The target is a bacterial class I SAM-dependent methyltransferase. Its site is formed mostly by helices and loops, which present a mix of aromatic, aliphatic and polar side chains to the binder, a nanobody.

Target sequence: MSNLNKKKEYFEKFLSRIENKNLKKLWEEDSHFKEKFFDYIYEDLLEIENPNILEFGVHAGFSTSIFLDVCKINNGKLFSVDVVDFSKSFDDPNWNFIQSRDDNFPMIEKNIPEKVDVILIDTLHKPKHVEKILYHYYPRLKKNGLIIIDDISWLYYTLNGARDNFFIEINNKETFYKLIEIFNSNMNNITLEFNFAHSGVCKIRKKSDLNLNISKKIKSREFSLKNLVKKILRK

Starting nanobody: QVQLVESGGGLVQAGDSLRLSCAASGRTAGITTMGWFRQAPGKERERVASIYPFFDVTDYADSVKGRFTISRDNAKRTLYLQMNTLKPEDTAVYYCAAEDAYRRDYWGQGTQVTVSS

Nothing here is measured in a laboratory: structures and effects alike are computed. Numbering is sequential along each chain and follows no antibody scheme. Each variant is made from, and compared with, the best design so far, called the reference.

The first variant carries D105L in CDR3, where the aspartate hydrogen-bonds to target N165 through its backbone. Predicted binding is essentially unchanged. Leucine keeps that bond, which probably explains the tolerance, although binder E99 loses its hydrogen bond to target H59.

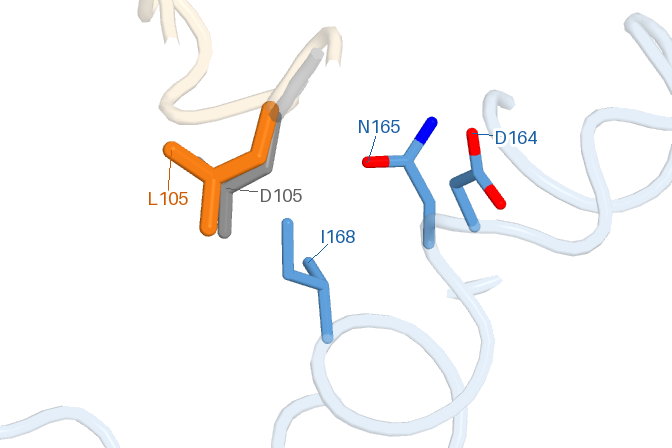
D105L is shown with the old side chain in gray, the new one in orange, and target D164, N165 and I168 in blue. The close-ups each come from a single predicted structure, whose polar contacts are dashed; the text follows the consensus of the predictions, so the two can differ.

F55Q replaces a CDR2 ring that lies against target A60, G61, F86, S89 and F90. The variant is level with the reference in silico. Glutamine still touches A60 and F86 and hydrogen-bonds to the target backbone at H59 and A60, which may offset the lost packing.

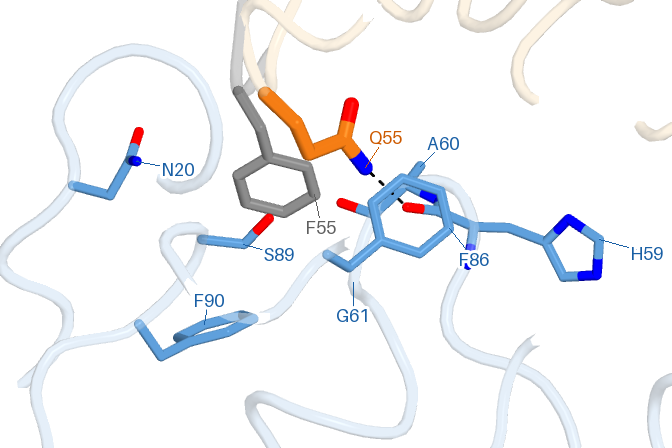
F55Q is shown with target H59, A60, G61, F86, S89 and F90.

Y52R, also in CDR2, alters a tyrosine resting on target H59, V84 and F86. It is predicted to diminish binding sharply. The nanobody can no longer be placed reliably, so new contacts cannot be read. A flexible, charged chain plausibly suits this largely nonpolar patch less than a ring does.

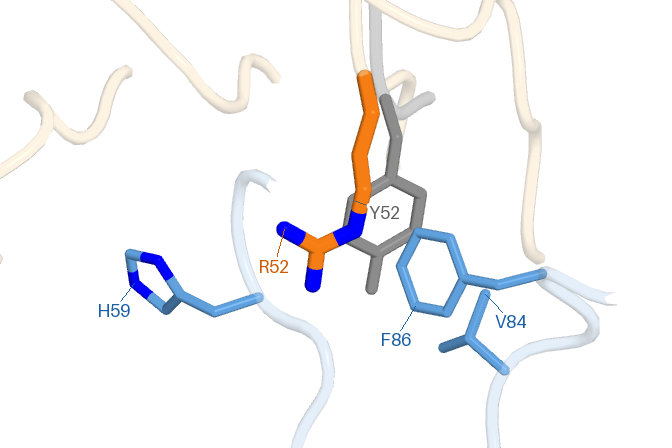
Y52R appears beside target H59, V84 and F86.

R103Q changes a CDR3 arginine that hydrogen-bonds to target H125 and forms a salt bridge with target D151. This variant underperforms in silico. Glutamine hydrogen-bonds to target D151 and Y157 but cannot pair charges, the likely cost. Binder E99, Y102 and R104 also lose contacts.

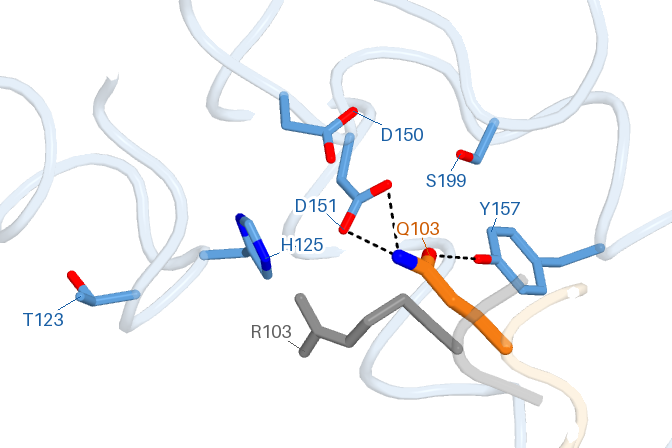
R103Q is drawn with target H125, D150, D151 and Y157.

G30R puts a side chain on a CDR1 glycine that only grazes target L26. The mutation is predicted to boost binding and is carried forward. Arginine lies against L26 and hydrogen-bonds to the backbone of target E29, apparently reaching surface that glycine leaves unused. Elsewhere, binder R103 gains a backbone hydrogen bond to target Y157, while binder E99 loses its bond to target H59.

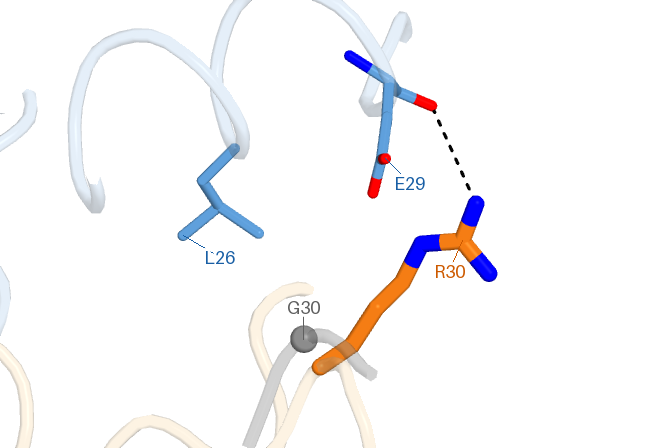
G30R is shown next to target L26 and E29.

On the G30R reference, Y102P removes a CDR3 ring that contacts target D30, H32 and Y156. The computed effect is negligible. Proline retains only the Y156 contact, suggesting that the others contribute little.

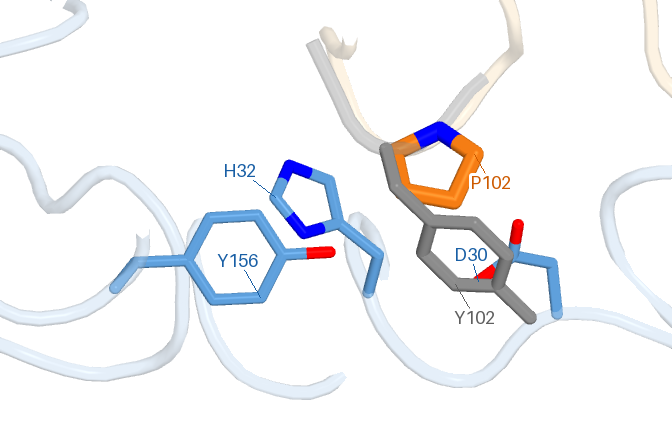
Y102P appears with target D30, H32 and Y156.

T32D introduces a charge in CDR1, where threonine sits against target A60. The variant underperforms by a wide margin in silico. Aspartate finds no stable partner, and the CDR2 contacts rearrange: binder P53 now meets A60, while binder F55 leaves target A60, G61 and F86 for target N20. A carboxylate is probably hard to accommodate against alanine, and the disturbance seems to spread to the neighboring loop.

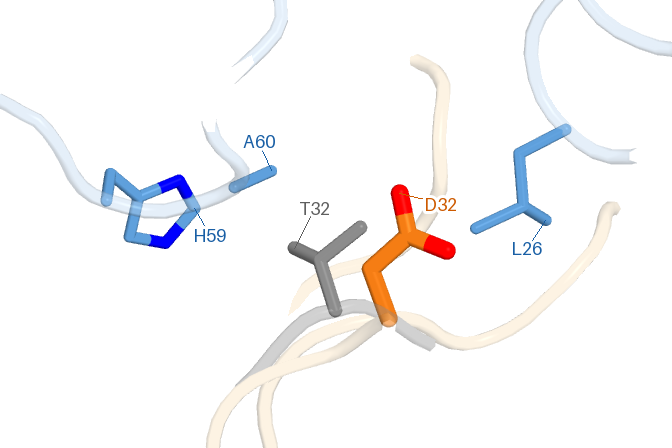
T32D is drawn beside target L26, H59 and A60.

R103E reverses the charge of an arginine that, in this reference, forms salt bridges with target D122, D150 and D151 and a backbone hydrogen bond to target Y157. It is predicted to diminish binding greatly. Glutamate sits near the like charge of D151, its backbone bonds to target R163, and binder Y102 and R104 both leave target Y156. Repulsion within the acidic pocket likely adds to the loss of the salt bridges.

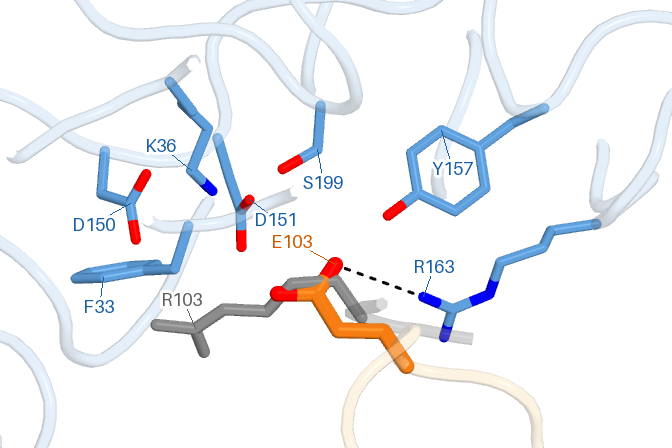
R103E is shown with target D150, D151, Y157 and R163.

R103W offers the same aspartates a large, neutral ring in place of arginine. In silico, it underperforms heavily. Tryptophan instead contacts target R163, and the flanking binder residues again lose target Y156. Bulk apparently cannot stand in for positive charge.

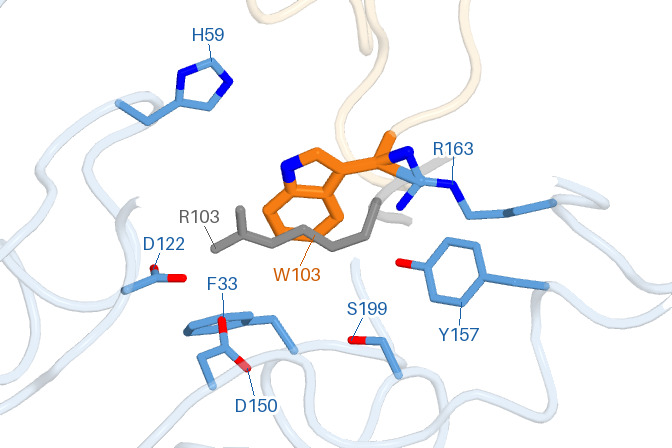
R103W appears with target D122, D150, Y157 and R163.

F54Y adds a hydroxyl to a CDR2 ring that touches target N22 and L26. Predicted binding stays about the same. Tyrosine keeps both contacts, and its hydroxyl finds no target partner, consistent with a neutral exchange.

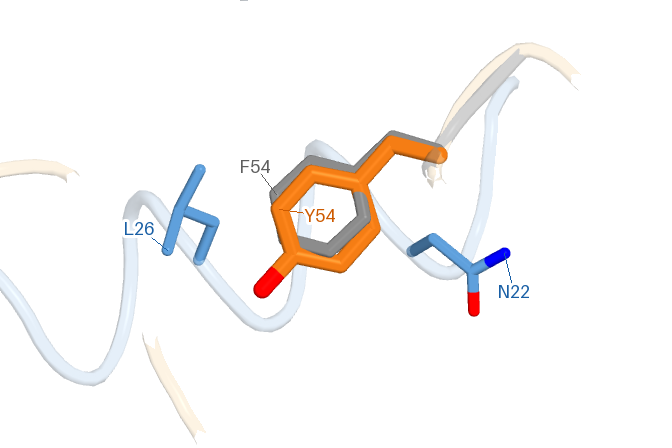
F54Y is drawn next to target N22 and L26.

F54V trades that same ring, with its contacts to target N22 and L26, for a small branched side chain. The variant outperforms the reference in silico, making G30R+F54V the new reference. Valine nestles against target L23, and its backbone hydrogen-bonds to target N20 and N22. The smaller residue may let the loop approach more closely than either ring allows, outweighing contacts lost by binder A101 and R104.

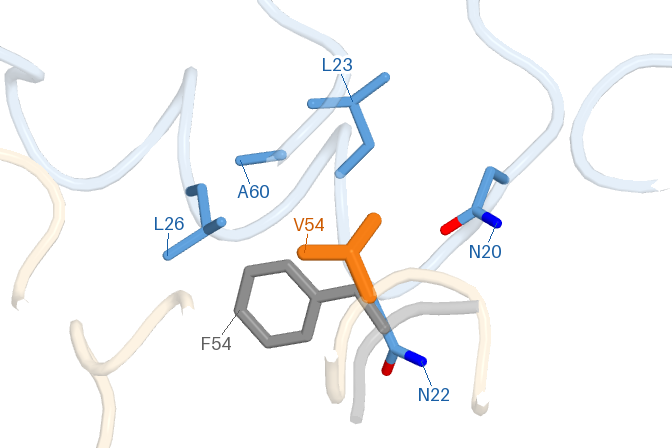
F54V is shown with target N20, N22, L23 and L26.

F55Y extends the adjacent phenylalanine, which still lies against target A60, G61, F86, S89 and F90. The mutation is predicted to diminish binding. Tyrosine hydrogen-bonds to the A60 backbone but gives up G61 and F86, and binder V54 loses its bond to target N20. Since the tolerated glutamine keeps F86, the difficulty is more likely the fit of a longer, rigid side chain than polarity itself.

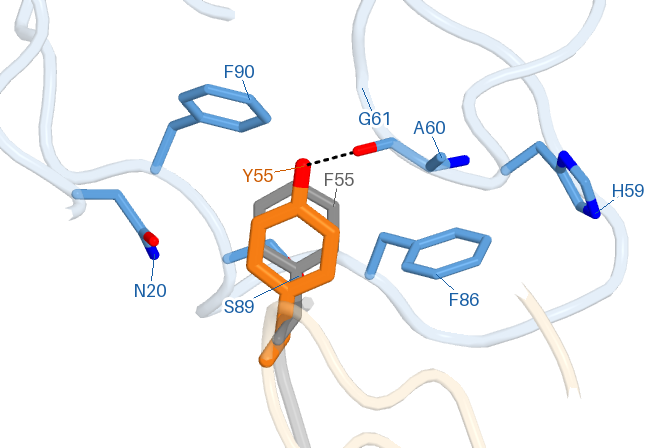
F55Y appears among target N20, A60, G61, F86, S89 and F90.

R103F replaces the CDR3 arginine, which now touches target H125, pairs with target D151 and bonds through its backbone to target Y157. A large loss of binding is predicted. Like tryptophan, phenylalanine turns to target R163, while binder R104 loses target Y156 and binder D105 loses target N165 and I168. The arginine thus appears to hold the surrounding loop in position.

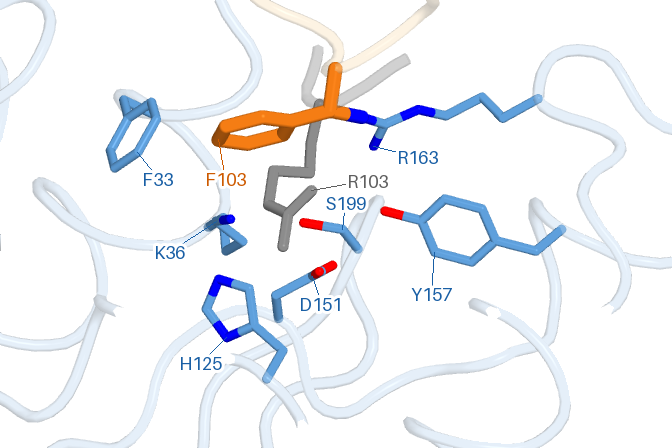
R103F is drawn with target H125, D151, Y157 and R163.

D105L is tried again on G30R+F54V, where the aspartate touches target I168 besides making its backbone bond to target N165. The variant roughly matches the reference in silico. Leucine preserves both interactions, so neither seems to need the negative charge.

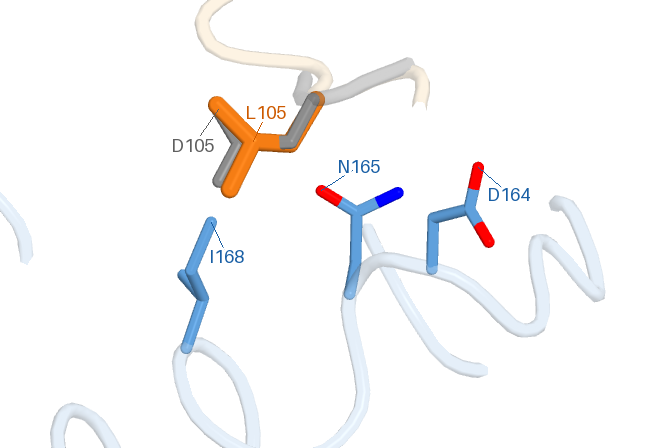
D105L is shown beside target D164, N165 and I168.

T33V swaps a hydroxyl for a methyl group in CDR1, where threonine hydrogen-bonds to target H59. No clear change in binding is predicted. Valine rests against H59 while binder T32 takes up a hydrogen bond to it, which may compensate.

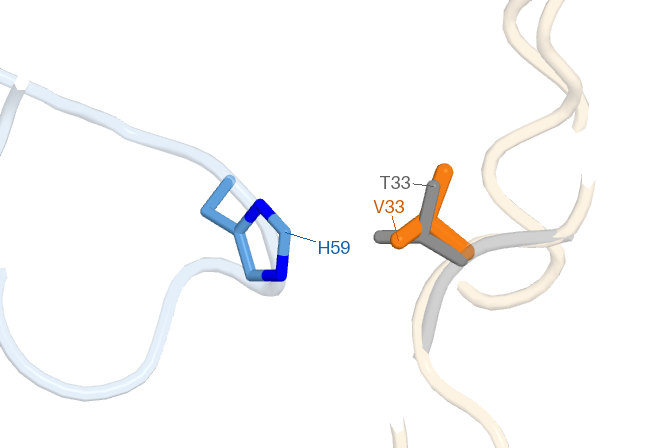
T33V appears next to target H59.

The best design overall is G30R+F54V, which far outperforms the starting nanobody in silico and has a confidently predicted interface.

Final nanobody: QVQLVESGGGLVQAGDSLRLSCAASGRTARITTMGWFRQAPGKERERVASIYPVFDVTDYADSVKGRFTISRDNAKRTLYLQMNTLKPEDTAVYYCAAEDAYRRDYWGQGTQVTVSS

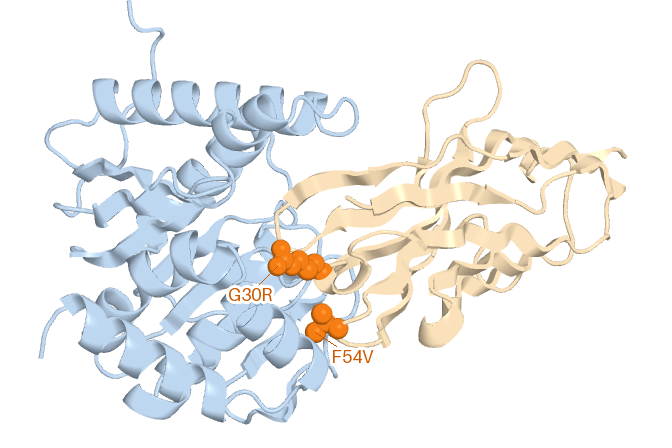
The final complex is shown with the target in pale blue, the binder in pale orange and the G30R+F54V side chains as orange spheres.

The predictions favor a binder with arginine at 103, facing the acidic pocket around target D151, and tyrosine at 52 against target H59, V84 and F86. They also favor keeping the small, uncharged threonine at 32 beside target A60. Gains come from arginine at 30, long enough to reach the backbone of target E29, and from a compact valine at 54, whose backbone bonds to target N20 and N22.

Binder position 55 accepts phenylalanine or glutamine, both of which touch target F86, while T33V, Y102P and D105L are each tolerated without predicted benefit. The changes to avoid on this evidence are glutamine and especially acidic or aromatic residues at 103, arginine at 52, aspartate at 32 and tyrosine at 55.